The binder covers a largely hydrophobic patch of strand residues on an Imm50 family immunity protein from Streptomyces, together with a neighbouring helix and acidic loops. All structures and binding changes here come from computational modelling, not measurement.

Target sequence: MSRVGGDPEDLLDLFDEFPELTGQALFSVHIDERDCRIDLGFENAGLPSRPRRAWVEQGLNAFEMHLTFFGIRDLVLEGWTGTPKHTVHFGWMEEGRTPARDSEVRMEIRGTGELICFTAQSVKLTDVRAYRASQAI

Starting nanobody (VHH): QVQLVESGGGLVQAGGSLRLSCGASGTRIWINTMGWYRQASGKQRELVASINVFGGTNYADSVKGRFTISRDNAKNTVYLQMNSLKPEDTAVYYCKAVDTLSYSNDEYWGQGTQVTVSS

Co-folded model of the target and the binder:
Amino acid sequence: MSRVGGDPEDLLDLFDEFPELTGQALFSVHIDERDCRIDLGFENAGLPSRPRRAWVEQGLNAFEMHLTFFGIRDLVLEGWTGTPKHTVHFGWMEEGRTPARDSEVRMEIRGTGELICFTAQSVKLTDVRAYRASQAI
Amino acid sequence: QVQLVESGGGLVQAGGSLRLSCGASGTRIWINTMGWYRQASGKQRELVASINVFGGTNYADSVKGRFTISRDNAKNTVYLQMNSLKPEDTAVYYCKAVDTLSYSNDEYWGQGTQVTVSS
Repeated sequence: MSRVGGDPEDLLDLFDEFPELTGQALFSVHIDERDCRIDLGFENAGLPSRPRRAWVEQGLNAFEMHLTFFGIRDLVLEGWTGTPKHTVHFGWMEEGRTPARDSEVRMEIRGTGELICFTAQSVKLTDVRAYRASQAI
Repeated sequence: QVQLVESGGGLVQAGGSLRLSCGASGTRIWINTMGWYRQASGKQRELVASINVFGGTNYADSVKGRFTISRDNAKNTVYLQMNSLKPEDTAVYYCKAVDTLSYSNDEYWGQGTQVTVSS
């Protein structure tokens, strides 16, 4: 099995720091109630900060990344249109409460008239794939 | 092998300030939830401040408005700025890392640095 695009620990090597996701396209939201998980897929312009050599040599100019959130509670989903979100605010909301565990996060993803908000016990970077986007930008 | 090394502790007068540092090796702080804990003599260790992988912070009620957690990913270092120190802030301060963005969920602790606030 290759380290490229598959293994979570290898995916972290693609970055010097957590990439800024505000303003990137949110193209995928997967909610699995049986596992209490949400997977968010983001399309990002350019390559990760530490791209694989082959990606640069192939002229790849975009990548998608997936964040998987586990142990979901307090899910709010408002105004969702079922269309890709090309400009969203992706952020952390602090309510002044002690988290139930150190890895807990409270997330807000806000677009024009749309809101996804939830608390998760943990989050993992689960996939990163580079490609060549055929559209301008 | 992950190591966390605290520094910046010492003796300070009440009302004074100190800045604690936690230098990490063997891990990248940005993939971890990083936290400061303290343990006064004869008491249980308690959370003081934490910063998650997205930059969200949390503080114990007893330190809100006086302490600030921050991080510098390039130096792989987490800081605790402690202002308006009180004698009850006297404790050993520990840095903690919880690996969040990988699947490990491993926890790591530093050795601690003593902070003593005189009245």

Numbering is sequential along each chain, and every edit is to the binder.

The first design is Phe54Val/Tyr103Trp. In CDR2, Phe54 nestles among target Phe18, Leu67, Phe69, Phe90, Val105, Met107 and Val123, while Tyr103 in CDR3 rests on target Pro8. The pair is predicted to reduce affinity. Trp103 adds target Phe70 and Lys124, but Val54 reaches only Phe18 and Phe90 and probably underfills the pocket. The starting nanobody remains the working design.

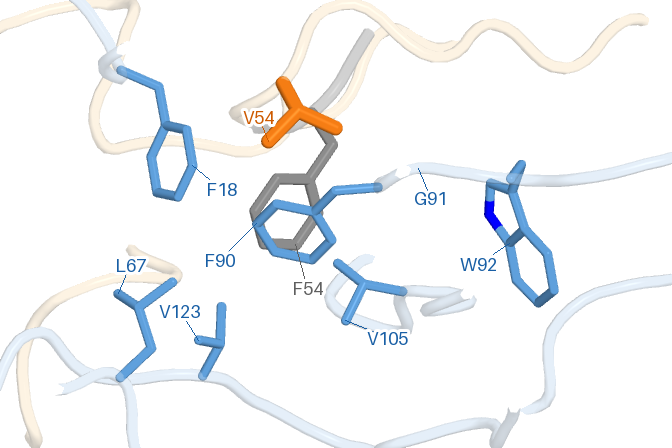
Phe54Val with target Phe18, Leu67, Phe90 and Val105, showing the old side chain in gray, the new one in orange and target residues in blue. Throughout, dashed lines are the polar contacts of just the one model drawn; a bond that most other predictions lack is treated as absent in the text.

Asn58Ile/Tyr103Phe changes a CDR2 asparagine that grazes the target loop around Pro99, and the tyrosine on target Pro8. Modelled binding stays about where it was. Ile58 meets target Trp92 and Pro99, and Phe103 moves to target Lys124, while binder Arg28 and Asn52 lose contacts. Gains and losses may cancel, and neither edit is kept.

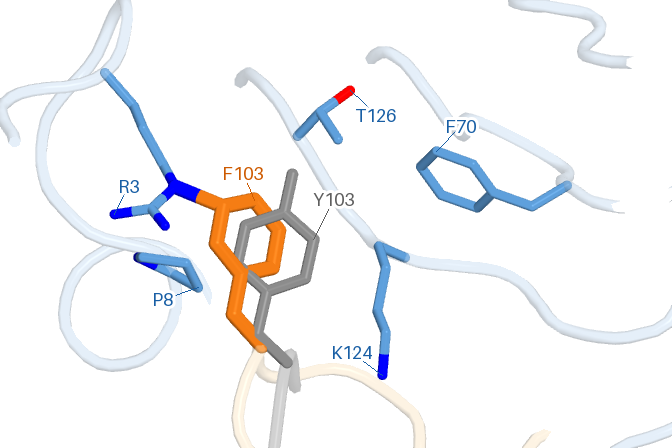
Tyr103Phe with target Pro8, Phe70 and Lys124.

Asn58Arg/Ser102Gly replaces the same asparagine and a CDR3 serine whose backbone hydrogen-bonds to target Lys124. This binder is predicted to bind more strongly and becomes the working design. Arg58 lies against target Trp92 and Pro99, and Gly102 keeps the hydrogen bond, which needs no side chain. The added packing may help, although isoleucine reached the same residues without a net gain.

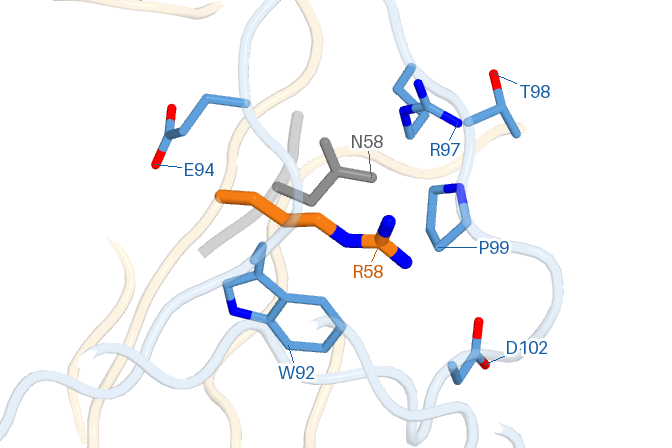
Asn58Arg with target Trp92, Glu94 and Pro99.

Arg58Asn/Tyr103Pro removes that arginine from target Trp92 and Pro99 and replaces the tyrosine, now on target Pro8 and Glu9. The result is predicted to be on par with the working design and is not adopted. Pro103 keeps both contacts, while Asn58 only skims the loop. Unless proline compensates, the arginine may matter less than its packing suggests.

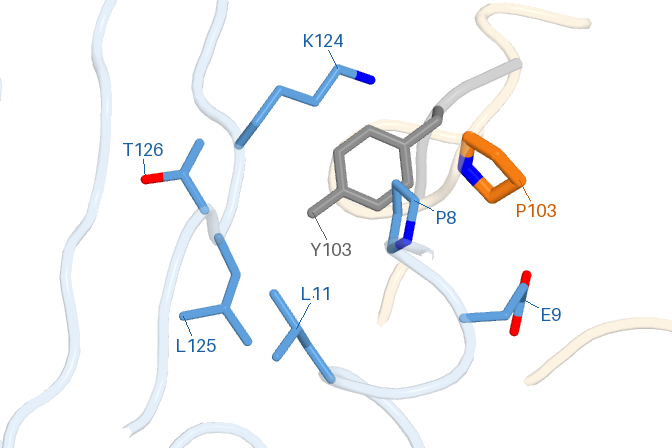
Tyr103Pro with target Pro8, Glu9 and Lys124.

Ser50Ala/Gly102Asp alters a CDR2 serine touching target Trp92 and the glycine bonded to target Lys124. The edits are predicted to lower affinity and are dropped. Ala50 has no stable partner, and Asp102 loses the hydrogen bond and just brushes target Leu12. Either loss could be responsible.

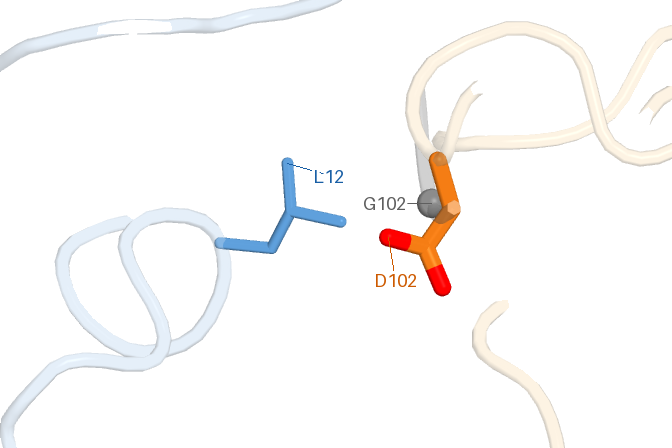
Gly102Asp with target Leu12.

In Asn52Lys/Phe54Tyr, both edits fall in CDR2, where Asn52 touches target Trp92 and bonds to the Gly91 backbone, and Phe54 fills its pocket. Predicted binding gets worse, so the working design stands. Lys52 bonds to the backbone of target Asp102 and Glu104. Tyr54 bonds to target Glu94 but leaves Phe69, Phe90 and Val123, suggesting that its hydroxyl draws the ring toward polar surroundings.

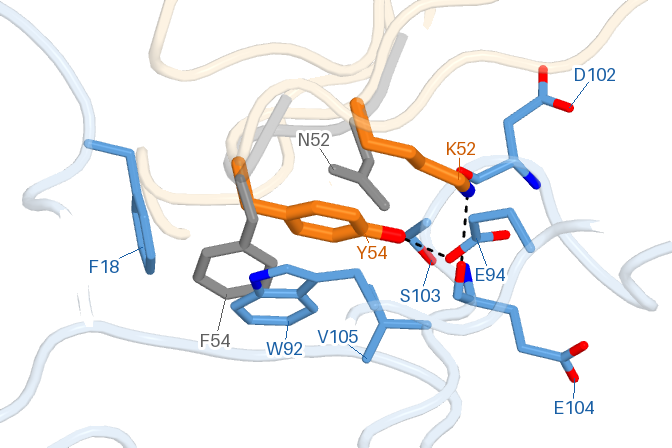
Asn52Lys/Phe54Tyr with target Phe18, Trp92, Glu94, Asp102 and Glu104.

Gly102Val/Tyr103Ile puts branched side chains in place of the glycine bonded to target Lys124 and the tyrosine on target Pro8 and Glu9. This binder is expected to bind more weakly and is set aside. Both new residues make only glancing contact, and the hydrogen bond disappears. As with aspartate, a larger residue at binder position 102 may disfavor the loop's bound shape.

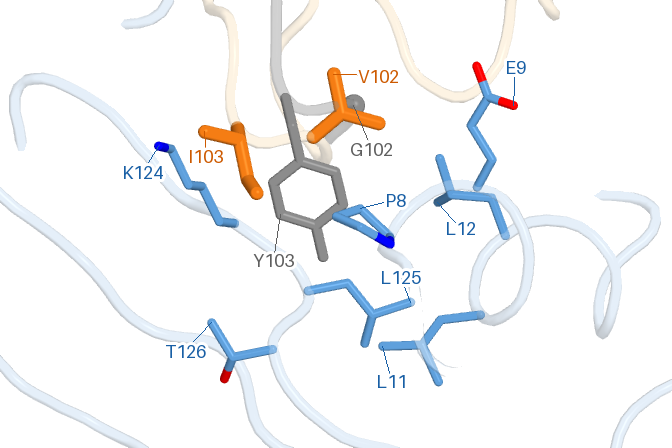
Gly102Val/Tyr103Ile with target Pro8, Glu9, Leu12 and Lys124.

Ser50Asn/Leu101Met changes the serine beside target Trp92 and a CDR3 leucine lying on target Val123 and Lys124. Predicted affinity is on par with the working design, which is retained. Asn50 only grazes target Asp102, and Met101 contacts target Phe18 and Leu125, apparently trading one set of nonpolar contacts for another.

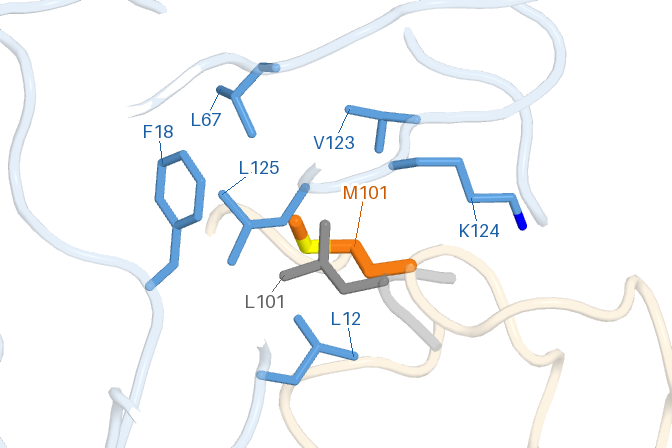
Leu101Met with target Phe18, Val123, Lys124 and Leu125.

Thr33Pro/Arg58Glu replaces a CDR1 threonine touching target Trp92 and Asp102, and the arginine on target Trp92 and Pro99. The pair is predicted to reduce affinity sharply and is discarded. The complex cannot be modelled reliably, so no new contacts can be assigned. Proline might distort the binder backbone, or glutamate might be repelled by the target's acidic residues.

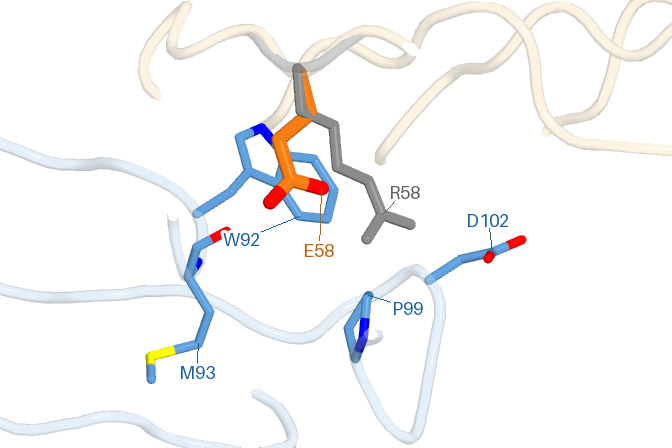
Arg58Glu, laid onto the earlier design's pose, with target Trp92, Met93, Pro99 and Asp102.

Leu101Phe/Tyr103Gly enlarges the leucine on target Val123 and Lys124 and removes the ring from target Pro8 and Glu9. Modelled binding gets better, and both edits enter the working design. Phe101 spans target Phe18, Leu67, Val123, Lys124 and Leu125, with a backbone hydrogen bond to Leu125, while Gly103 makes little contact. Fuller coverage of the hydrophobic patch is a plausible cause, though glycine may also let the loop settle.

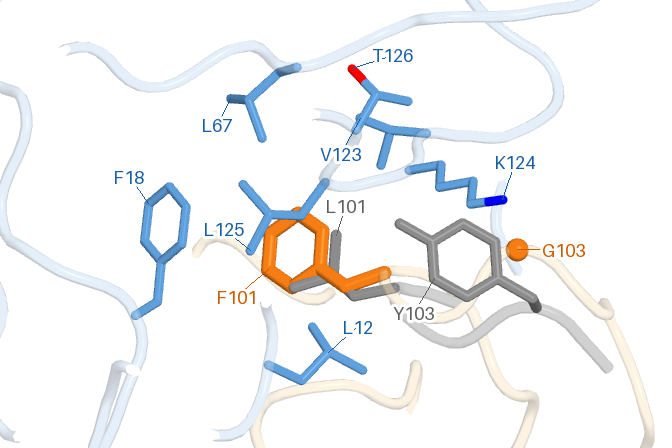
Leu101Phe/Tyr103Gly with target Phe18, Leu67, Val123, Lys124 and Leu125.

Thr33Arg/Phe54Tyr changes the threonine against target Asp102 and the pocket phenylalanine. This binder is predicted to bind far more weakly and is not kept. Arg33 forms a salt bridge with target Asp102, but the binder shifts and Tyr54 touches only target Trp92. The new charge pair apparently cannot repay the vacated pocket.

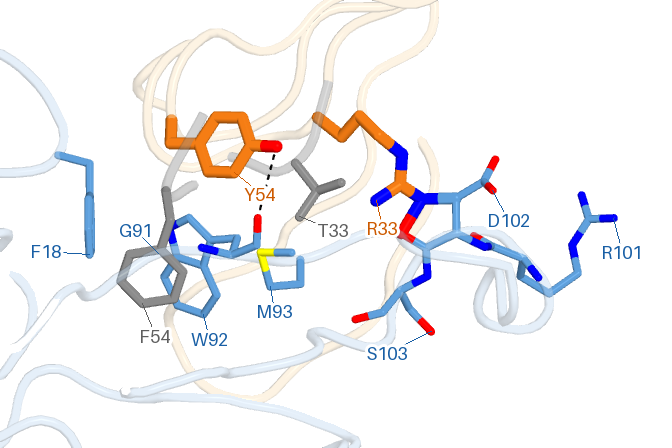
Thr33Arg/Phe54Tyr with target Phe18, Trp92 and Asp102.

Arg28Tyr/Arg58Leu removes two arginines. In CDR1, Arg28 contacts target Leu12 and forms a salt bridge with Asp13, while Arg58 lies on target Met93 and Pro99. The result is predicted to be far inferior to the working design, which stays. Tyr28 finds no lasting partner, Leu58 meets target Thr98 and Pro99, and binder Glu107 comes near target Asp102, a like charge. Losing positive charge against this acidic target may contribute.

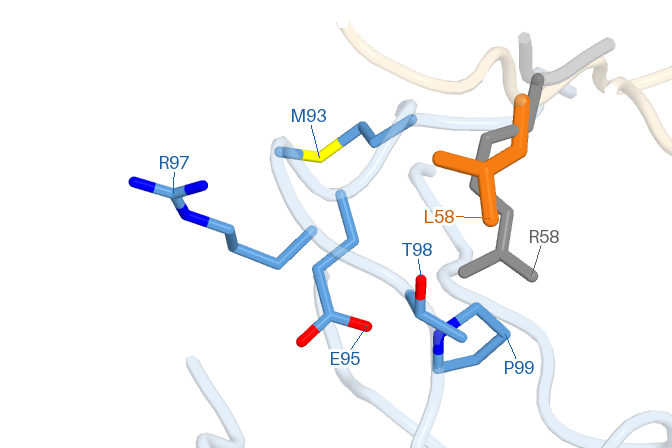
Arg58Leu with target Met93, Thr98 and Pro99.

Phe54Trp/Lys96Arg enlarges the pocket residue and replaces the CDR3 lysine that forms a salt bridge with target Asp102. Predicted affinity falls steeply, and both edits are dropped. Arg96 keeps the salt bridge but not the lysine's close packing. Trp54 loses target Leu67, Phe69, Gly91 and Met107, so the larger ring probably cannot seat as deeply.

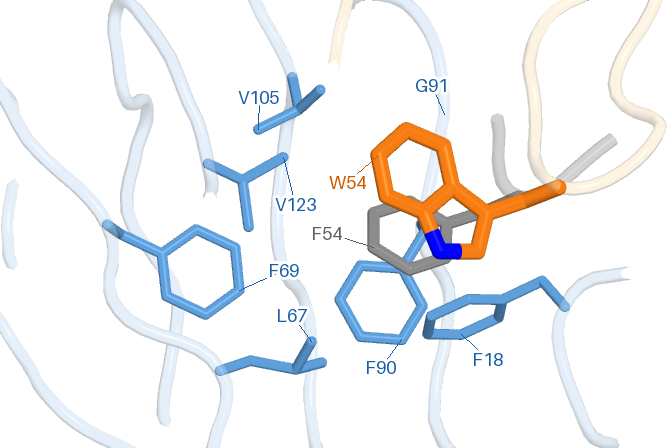
Phe54Trp with target Phe18, Leu67, Phe69, Phe90 and Val105.

Ile31Trp/Asp99Glu changes a CDR1 isoleucine on target Leu12 and a CDR3 aspartate with no consistent partner. Modelled binding improves, making this the working design. Trp31 stays on target Leu12, which Glu99 also brushes, while binder Arg28 loses its hold on target Leu12 and Asp13. Tryptophan may cover the leucine more fully, but the contacts do not clearly explain the gain.

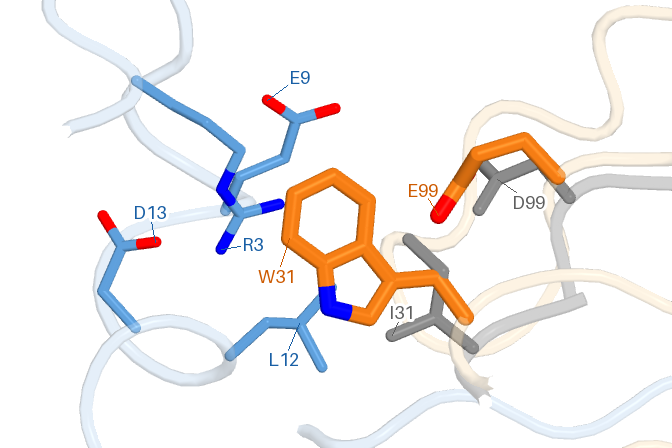
Ile31Trp/Asp99Glu with target Glu9, Leu12 and Asp13.

Phe54Trp/Phe101Thr replaces the two phenylalanines that share target Phe18, Leu67 and Val123. This binder is expected to bind far more weakly and is set aside. No dependable model of the complex emerges. An oversized ring at one position and a small polar residue at the other plausibly undo the hydrophobic center of the interface.

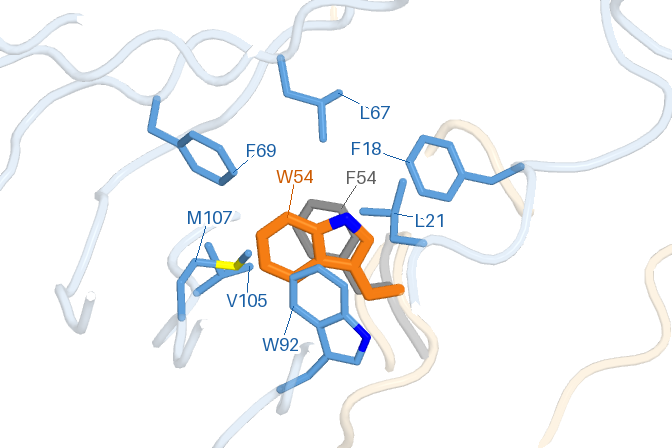
Phe54Trp, laid onto the earlier design's pose, with target Phe18, Leu67, Phe69 and Trp92.

Arg28Gly/Gly102Thr alters an arginine that now only skims target Asp16 and a glycine lightly touching target Pro8, Leu12 and Lys124. The result is predicted to be far inferior to the working design and is not adopted. Gly28 has no stable contact, Thr102 remains peripheral, and binder Trp30 switches its hydrogen bond from the backbone of target Asp16 to that of Phe15. These small changes explain the drop poorly, though lost charge or altered loop shape could contribute.

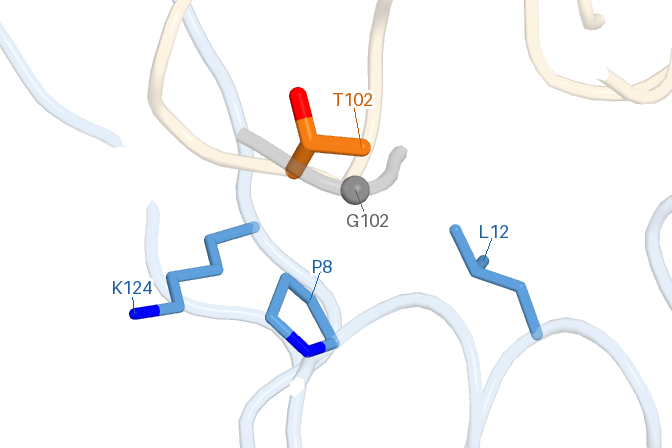
Gly102Thr with target Pro8, Leu12 and Lys124.

The best design overall carries Ile31Trp/Asn58Arg/Asp99Glu/Leu101Phe/Ser102Gly/Tyr103Gly. It is predicted to bind far better than the starting nanobody, with a confidently modelled interface.

Final sequence: QVQLVESGGGLVQAGGSLRLSCGASGTRIWWNTMGWYRQASGKQRELVASINVFGGTRYADSVKGRFTISRDNAKNTVYLQMNSLKPEDTAVYYCKAVETFGGSNDEYWGQGTQVTVSS

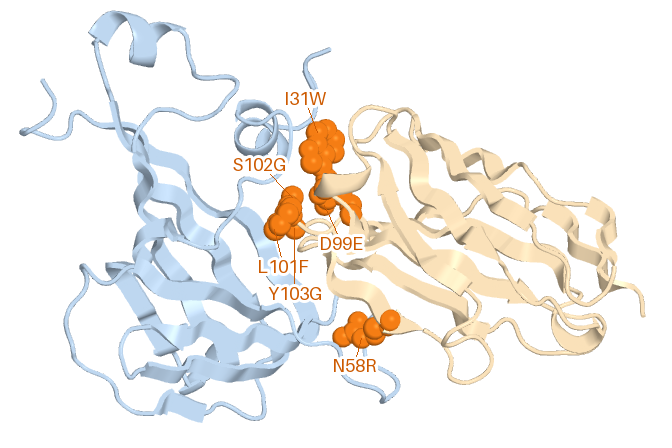
The final complex, with the target in pale blue, the binder in pale orange and side chains that differ from the start as orange spheres.

Because the edits came in pairs, individual preferences are inferences. The predictions favor phenylalanines at binder positions 54 and 101, covering the patch around target Phe18, Leu67 and Val123, with a backbone hydrogen bond from 101 to target Leu125. Every design with valine, tyrosine or tryptophan at 54 fares worse. Binder Trp30, never edited, lies along target Leu12 and Phe15 through Phe18, and Trp31 joins it on Leu12. Target Asp102 is held by binder Thr33, a hydrogen bond from framework Tyr37 and a salt bridge from Lys96.

At the edges, the predictions favor glycine at binder position 102 over aspartate, valine or threonine, and require no aromatic ring at 103. They support keeping Arg28 and, less firmly, Arg58, while avoiding proline or arginine at 33 and glutamate at 58. Above all, they disfavor gaining polar contacts at the expense of hydrophobic fit.